Biochemist: Which surface of the high-potential iron-sulfur protein does this nanobody cover?

The target: MTQITRRTFVGVSAATIGTALIARVSHAQEIVSNDNATAVAMGYVADHTTVDTAKWTKKAAPGGENQKCTSCSIYQRLDDDYGLCPIFVGKRVHANGWCNGWVA

The starting binder: QLQLVESGGGLVQPGGSLRLSCEASGFTFSTYYMYWYRQAPGKQRELVAFISDTGGAVYADSVKGRFTISRDNAKNTVYLQMNSLRPEDTAIYYCAKFDYERGQLDAYWGKGTPVTVSS

This is the structural model for those sequences.
């Protein structure tokens, strides 16, 4: 929700002294792979119905059946199949996926 | 003149504690999720924790229970309290924020603050 804040970028030129480094990820080309280190660490799956709920107890909790990327507050839709997420910088994630970074 | 300035890193023994700070300017801090990442030598940058604009916190599994993320919107600052530090927590720690624009994810990183956990 709050990740959709409009930004004003005078600061690309102003970002050079004591400032944040801007890394523009041009169009996320690749889908996050199952062997990606962050994907393994966060329990990412392309299909939220396949989550190992014995390991990932967030998904096992009441209401966990509704947890997926499209219901996550930090997910930004690209199309019906994929979106973007700060957890997987530079990658697309599956719309029906899940990871332990899920937030309401 | 967007800035993210991390501080509070240093050398600490295993089991010790550090508190990292990230002071932000040049954007409306209170409306953004704020993120801590870390990068060890030879490894990819990885998520440590993030905090929503309303204070809800999420942690990577490797730090849950040991690290606490918090924010003070009046000071435009996000914090990472790191307890029970281990050698594998050794990394450069980065503060970040993100914008979504035209189907792209724009990442903004601080310069980082190094943390070394060693005997």
């Amino acid at each position: 929700m709050t990740q959709i804040t409009r930004r004003t970028f005078v600061g690309v030129s102003a970002a050079t002294i004591g400032t944040a480094l801007i890394a523009r990820v041009s169009h996320a080309q690749e889908i996050v792979s199952n062997d990606n280190a962050t994907a393994v660490a966060m329990g990412y799956v392309a299909d939220h119905t396949t989550v190992d709920t014995a390991k990932w107890t967030k998904k096992a909790a009441p209401g966990g059946e509704n947890q997926k990327c499209t219901s996550c507050s930090i997910y930004q839709r690209l199309d019906d199949d994929y979106g973007l997420c700060p957890i997987f910088v530079g990658k697309r994630v599956h719309a029906n996926g899940w990871c332990n970074g899920w937030v309401a | 003149q967007l800035q993210l300035v991390e501080s509070g890193g240093g050398l600490v023994q295993p089991g010790g504690s550090l508190r990292l700070s990230c002071e932000a300017s040049g954007f409306t801090f209170s409306t953004y999720y704020m993120y801590w990442y870390r990068q060890a030598p030879g490894k990819q940058r990885e998520l440590v924790a993030f905090i929503s604009d309303t204070g809800g916190a999420v942690y990577a599994d490797s730090v849950k229970g040991r690290f606490t993320i918090s924010r003070d919107n009046a000071k435009n600052t996000v914090y990472l309290q790191m307890n029970s530090l281990r050698p594998e927590d050794t990394a450069i720690y980065y503060c970040a924020k993100f914008d979504y624009e035209r189907g792209q994810l724009d990442a903004y990183w601080g310069k980082g603050t190094p943390v070394t956990v060693s005997s």

Structural biologist: A largely hydrophobic patch of loops, including target I74, P86, I87, V89 and V103, with L84 on a neighbouring strand. All structures and changes in binding here are computed, not measured. Numbering is sequential along each chain, without an antibody scheme. Each candidate is compared with its parent, the best design so far.

Biochemist: What does Y33A/A107G do?

Structural biologist: In CDR1, Y33 rests on target I74, while A107 in CDR3 grazes target L21 and I22. Predicted binding is about unchanged, so the parent stays. A33 hardly reaches I74 and G107 has no stable partner; a shift in pose may compensate.

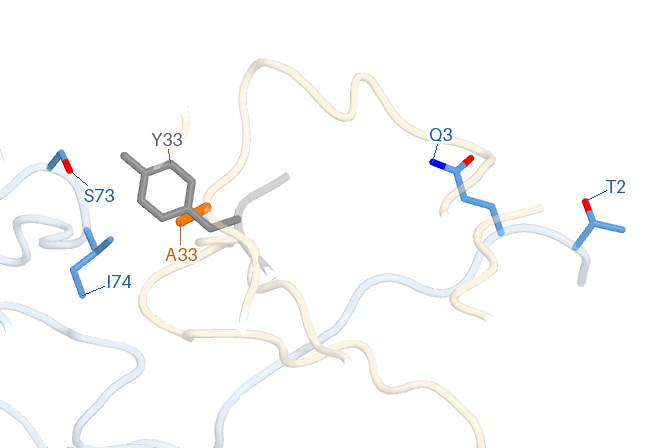
Y33A, with the old side chain gray, the new one orange, and target residues including S73 and I74 blue. Throughout, dashed lines are the polar contacts of just the one model drawn; the text follows the consensus of the predictions, so the two can differ.

Biochemist: And Y35E/F50Y?

Structural biologist: Y35 in CDR1 covers target P86, and F50 in CDR2 meets target I74, I87 and V103. The modelled interface deteriorates sharply. No reliable pose emerges. Added charge and polarity may suit this greasy patch poorly, but neither substitution is isolated.

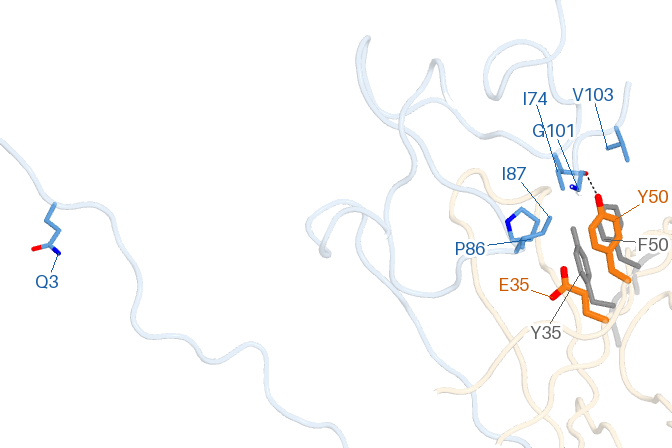
Y35E/F50Y with target I74, P86, I87 and V103.

Biochemist: What about F50N/Q104S?

Structural biologist: F50 has those same hydrophobic partners; Q104 in CDR3 brushes target R24, V25, H27 and L84. This is predicted to weaken binding greatly. Again the pose is uncertain, and changing F50 is the likelier cause, given its closer contacts.

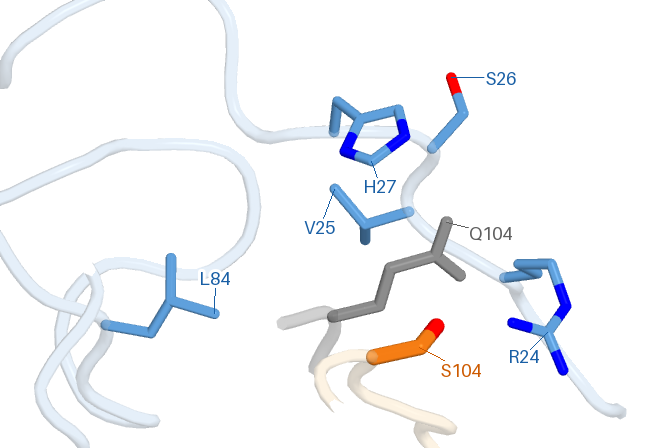
Q104S, laid onto the parent's pose, with target R24, V25, H27 and L84.

Biochemist: How does D99E/R102D fare?

Structural biologist: Neither CDR3 residue has a lasting target contact. The modelled interface improves, making this the parent. The new residues also stay free, but the framework gains hydrogen bonds: Y37 to the backbone of target I87, the L47 backbone to target T38, and D61 to target A41, backbone to backbone. Any effect seems indirect, perhaps through loop shape or charge.

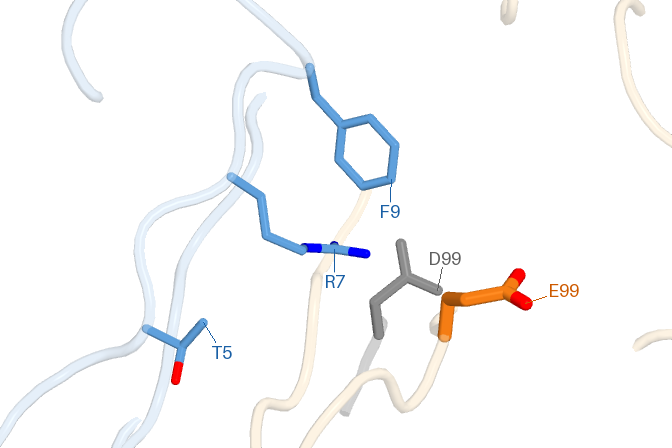
D99E with target T5, R7 and F9.

Biochemist: What happens with E101Y/L105F?

Structural biologist: In CDR3, E101 has no steady partner and L105 lies against target P86. The pair is expected to hurt badly. Y101 stays free, while F105 spreads over target L84, C85 and P86. Binder Y100 loses the packing and backbone hydrogen bond it has with target L84 in the parent, and Y37 loses its I87 bond. The larger ring may crowd Y100.

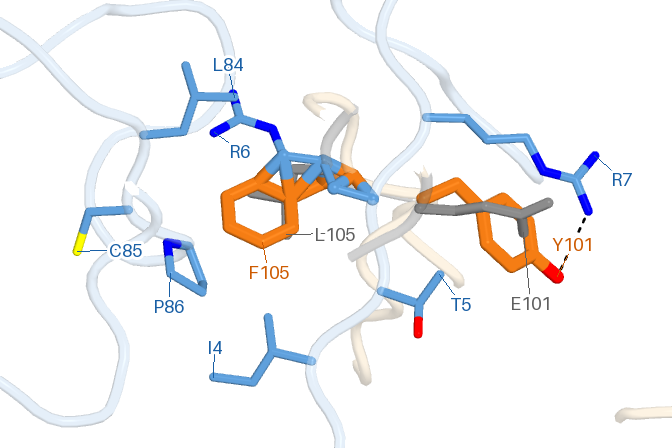
E101Y/L105F with target R6, R7, L84, C85 and P86.

Biochemist: And G56L/Q104R?

Structural biologist: G56 in CDR2 makes no stable contact; Q104 skims target R6, R24, V25 and L84. This is predicted to strengthen binding, and both substitutions carry forward. L56 reaches target V103, while R104 only grazes L84. In the shifted pose, binder Y37, F50 and D61 gain packing against target V89, I74 and A41 respectively, though Y37 loses its I87 bond. Extra hydrophobic coverage plausibly contributes.

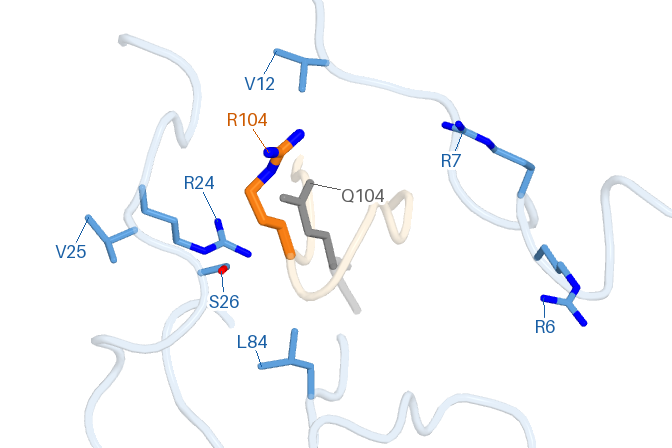
Q104R with target R6, R24, V25 and L84.

Biochemist: What of F98Y/Y108R?

Structural biologist: In CDR3, F98 sits against target P86 and V89, and Y108 has no steady partner. The modelled interface deteriorates severely. Y98 keeps P86 and hydrogen-bonds to its backbone but leaves V89; R108 stays free. The pose moves, separating binder F50 from target I74 and binder Y100 from target L84. Accommodating the hydroxyl may cost more than its bond returns.

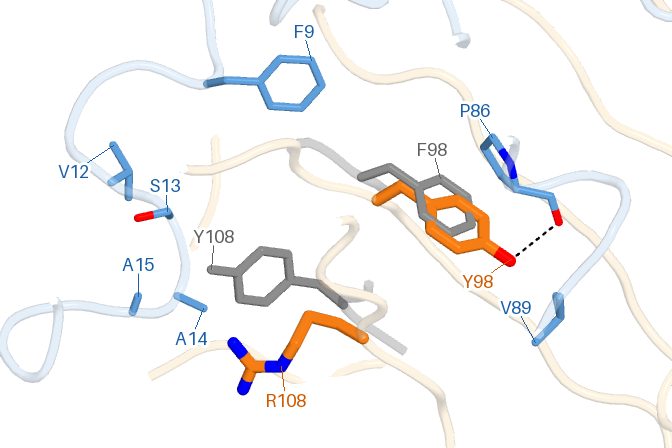
F98Y/Y108R with target F9, V12, P86 and V89.

Biochemist: How about S52T/D106E?

Structural biologist: Neither S52 in CDR2 nor D106 in CDR3 holds the target in this parent. The pair is expected to help, giving a new parent. The pose shifts, T52 just reaches target V103, and E106 remains unengaged. These contacts do not explain the gain.

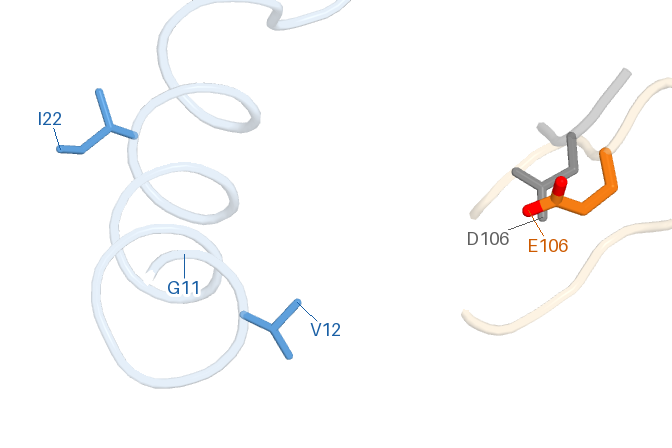
D106E with target G11, V12 and I22.

Biochemist: What does Y33V/L105M do?

Structural biologist: Y33 now hydrogen-bonds to target S73 besides covering I74, and L105 rests on target P86. Binding is predicted to weaken greatly. V33 scarcely meets I74, M105 spans target C85, P86 and V89, and the pose shifts. Binder Y100 gains P86 but loses its bond to the target L84 backbone. Since Y33A was tolerated earlier and both L105 candidates disturb Y100, suspicion falls on L105M, though the parents differ.

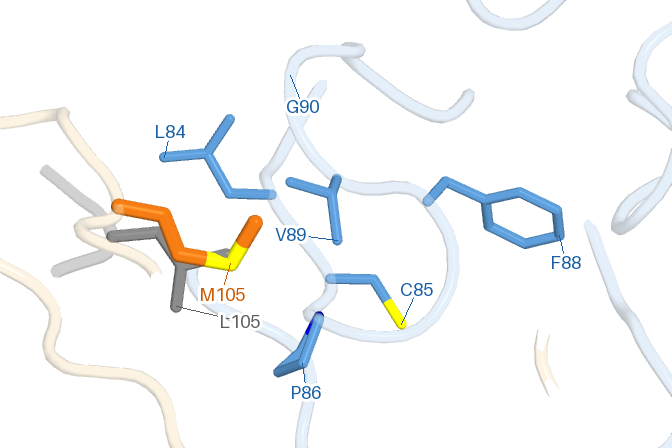
L105M with target L84, C85, P86 and V89.

Biochemist: And T52F/F98I?

Structural biologist: T52 brushes target V103; F98 covers target P86 and V89. This is expected to hurt substantially. F52 meets target I74 and V103, and I98 keeps both partners. The shifted framework gains contacts with target A37, T38 and I87, but binder Y33, Y37 and F50 lose target S73, V89 and V103 respectively. A ring at 52 may compete with F50.

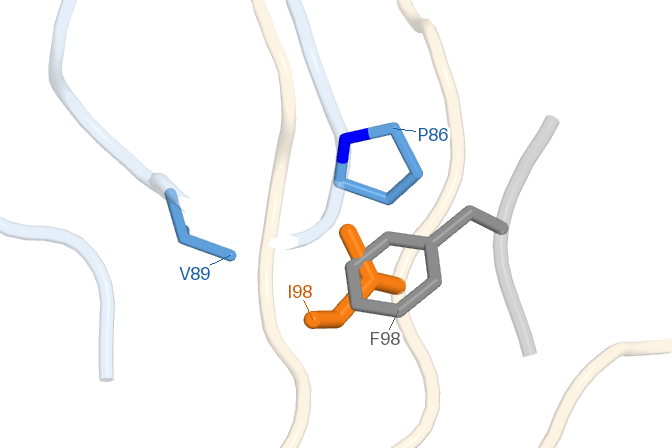
F98I with target P86 and V89.

Biochemist: What about Y35L/T52Y?

Structural biologist: Y35 lies on target P86, with T52 at the edge of target V103. The modelled interface deteriorates sharply. L35 hardly reaches P86, while Y52 covers V103 and hydrogen-bonds to the target G101 backbone. The shifted pose adds framework bonds, but binder F50 loses G101 and V103, and Y33 loses its S73 bond. Competition with F50 and poorer coverage of P86 could both matter.

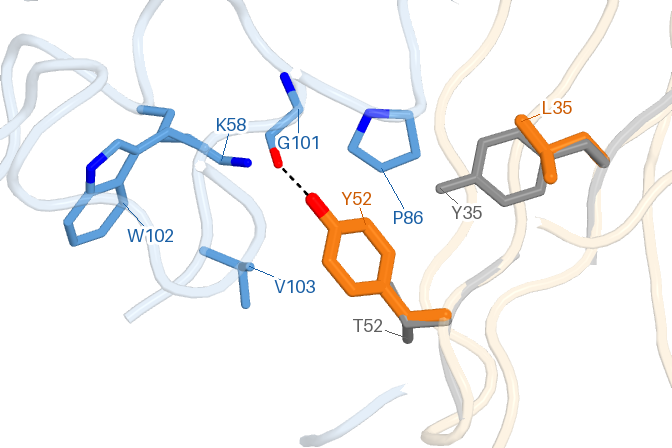
Y35L/T52Y, with the parent laid onto the new pose, beside target P86, G101 and V103.

Biochemist: How does Y35H/L56G compare?

Structural biologist: Y35 contacts target P86, and L56 target V103. The candidate is predicted to weaken binding considerably. H35 retains P86, but G56 loses its partner. That supports a role for the leucine, although the smaller, more polar histidine may also cost something.

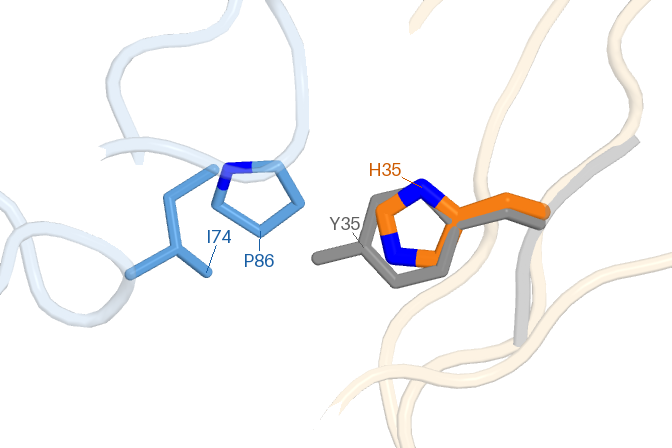
Y35H with target I74 and P86.

Biochemist: And Y59W/Y100K?

Structural biologist: Y59 in CDR2 grazes target M42. Y100 lies against target Q76 and L84 and hydrogen-bonds to the backbones of I74 and L84. The pair is expected to hurt. W59 skims target M42 and N100; K100 keeps Q76 and bonds to the target S73 and Y75 backbones instead. The shifted CDR3 gains other contacts, which apparently cannot replace the ring on L84.

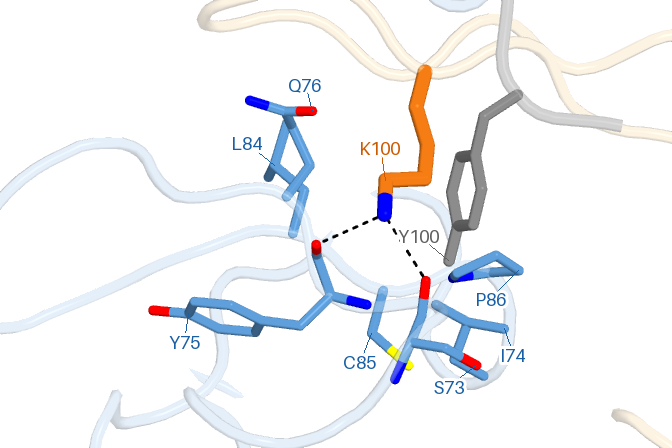
Y100K with target S73, I74, Y75, Q76 and L84.

Biochemist: What comes of T31S/D102G?

Structural biologist: Neither T31 in CDR1 nor D102 steadily touches the target. The modelled interface holds about level, and the parent stays. Both new residues remain free, which may explain the tolerance. Binder L47 gains a backbone bond to target T38, and binder D61 a salt bridge to target K55, without evident benefit.

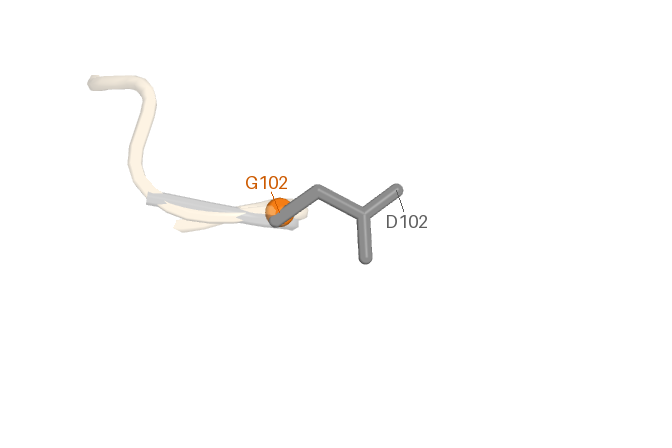
D102G, with no target residue close enough to draw.

Biochemist: And Y59R/G103L?

Structural biologist: Y59 brushes target M42, and G103 in CDR3 skims target L78 and L84. Little change in binding is predicted, so neither is kept. R59 grazes target M42 and N100, L103 settles against target Q76, and the D61 salt bridge appears. These peripheral contacts seem to add little.

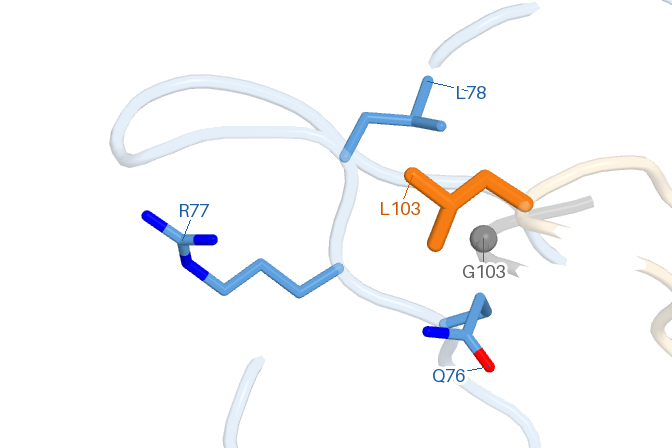
G103L with target Q76, R77 and L78.

Biochemist: What about F98G/Y100V?

Structural biologist: F98 covers target P86 and V89; Y100 engages target I74, Q76 and L84. This is expected to hurt severely. G98 has no stable contact and V100 retains only L84 packing. Binder Y33 and Y35 find new contacts around P86 as the pose shifts, but Y33 leaves target S73 and I74, and binder Y37 loses its P86 backbone bond. Removing both rings probably hollows out the interface.

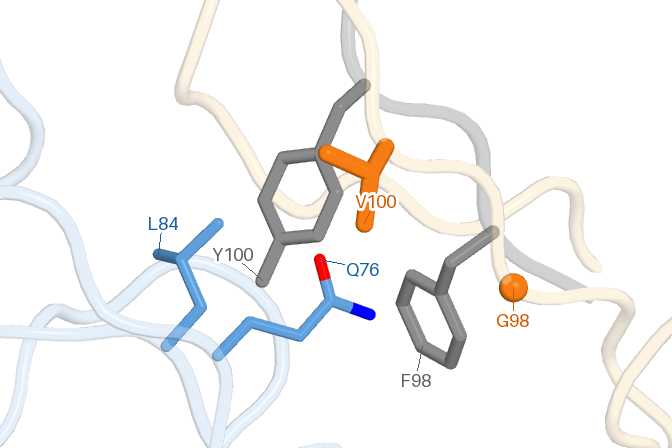
F98G/Y100V, with the parent laid onto the new pose, beside target Q76 and L84.

Biochemist: How does Y59F/R104Y fare?

Structural biologist: Y59 lightly touches target M42, and R104 target L84. The modelled interface deteriorates. F59 remains marginal, while Y104 hydrogen-bonds to target R24 and lies along R24, V25 and S26. The pose shifts, and binder E106 forms a salt bridge with R24. These added contacts leave the decline unexplained.

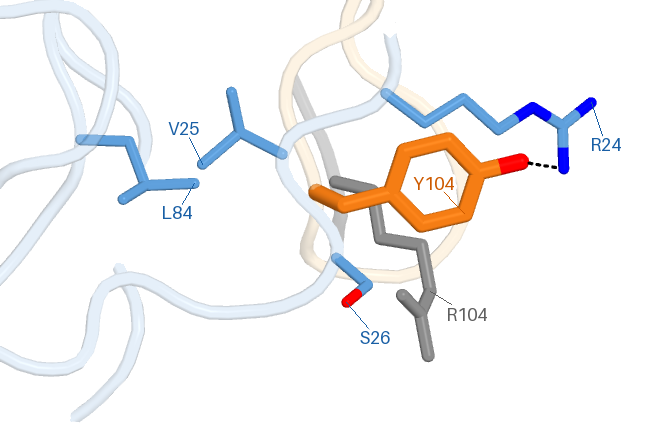
R104Y, with the parent laid onto the new pose, beside target R24, V25, S26 and L84.

Biochemist: And V58I/R104Y?

Structural biologist: V58 in CDR2 rests on target G101, and R104 grazes target L84. This is expected neither to help nor to hurt, so the parent stays. I58 adds target V103 and Y104 meets target R24. In the shifted pose, D61 gains its salt bridge while binder F50 loses target I74, perhaps an even trade. R104Y is thus not always harmful in the models.

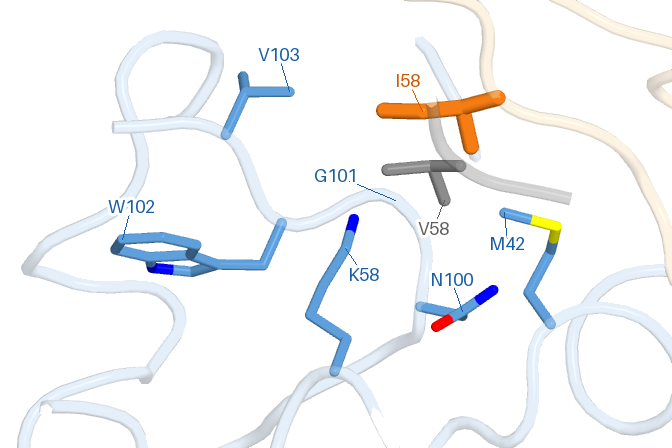
V58I with target M42, G101 and V103.

Biochemist: What does Y59V/R104D do?

Structural biologist: The old residues have only those light contacts with target M42 and L84. Predicted binding stays much the same, and the parent remains. V59 and D104 graze the same partners. The pose shifts, gaining links to target T38 and K55 while F50 leaves I74. Tolerating a charge reversal suggests that position 104 is peripheral.

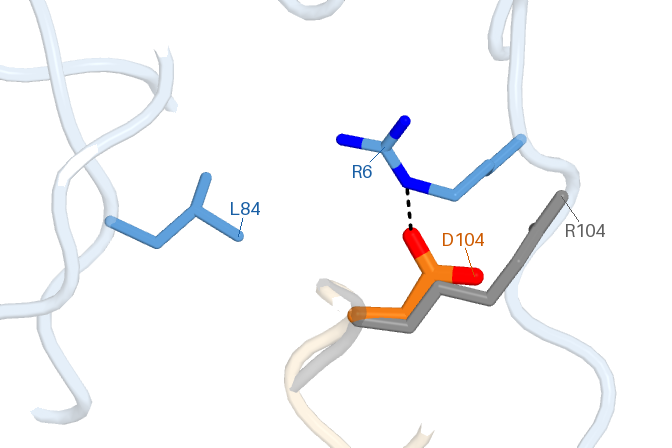
R104D, with the parent laid onto the new pose, beside target R6 and L84.

Biochemist: Which design is best overall?

Structural biologist: The one carrying S52T/G56L/D99E/R102D/Q104R/D106E, whose modelled interface improves greatly over the start and is predicted with confidence.

Its sequence: QLQLVESGGGLVQPGGSLRLSCEASGFTFSTYYMYWYRQAPGKQRELVAFITDTGLAVYADSVKGRFTISRDNAKNTVYLQMNSLRPEDTAIYYCAKFEYEDGRLEAYWGKGTPVTVSS

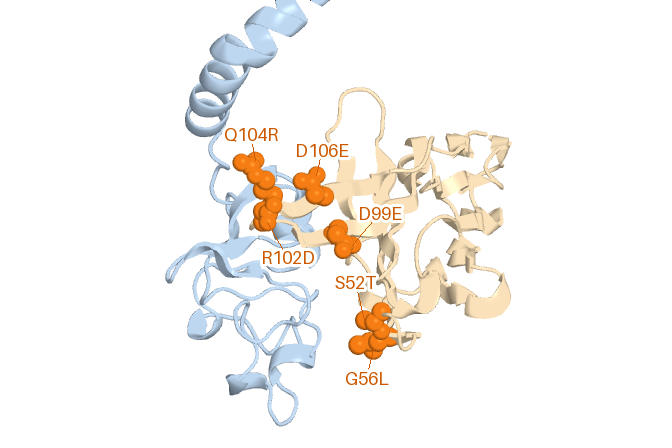
The final complex, with the target pale blue, the binder pale orange, and side chains that differ from the start as orange spheres.

Biochemist: So what does this target want from a binder?

Structural biologist: The predictions favor aromatic and aliphatic cover over its loops, anchored by hydrogen bonds to its backbone. Binder Y35, Y37, F98 and L105 surround target P86, with Y37 bonding to its backbone. Binder Y100 supplies a ring against target L84 and bonds to the target backbone, while binder Y33 meets target S73 and I74. Alongside, hydrophobic L47, F50, L56 and V58 cover target M42, I87, G101 and V103, and binder D61 adjoins target A41 and W56.

Because substitutions come in pairs, individual preferences remain inferences. The models favor a small residue at binder position 52 and leucine at 56 and 105, with more freedom at 31, 102, 103 and 104. They disfavor added polarity at 50, replacing the rings at 35, 98 or 100, and new contacts that displace F50 or Y100.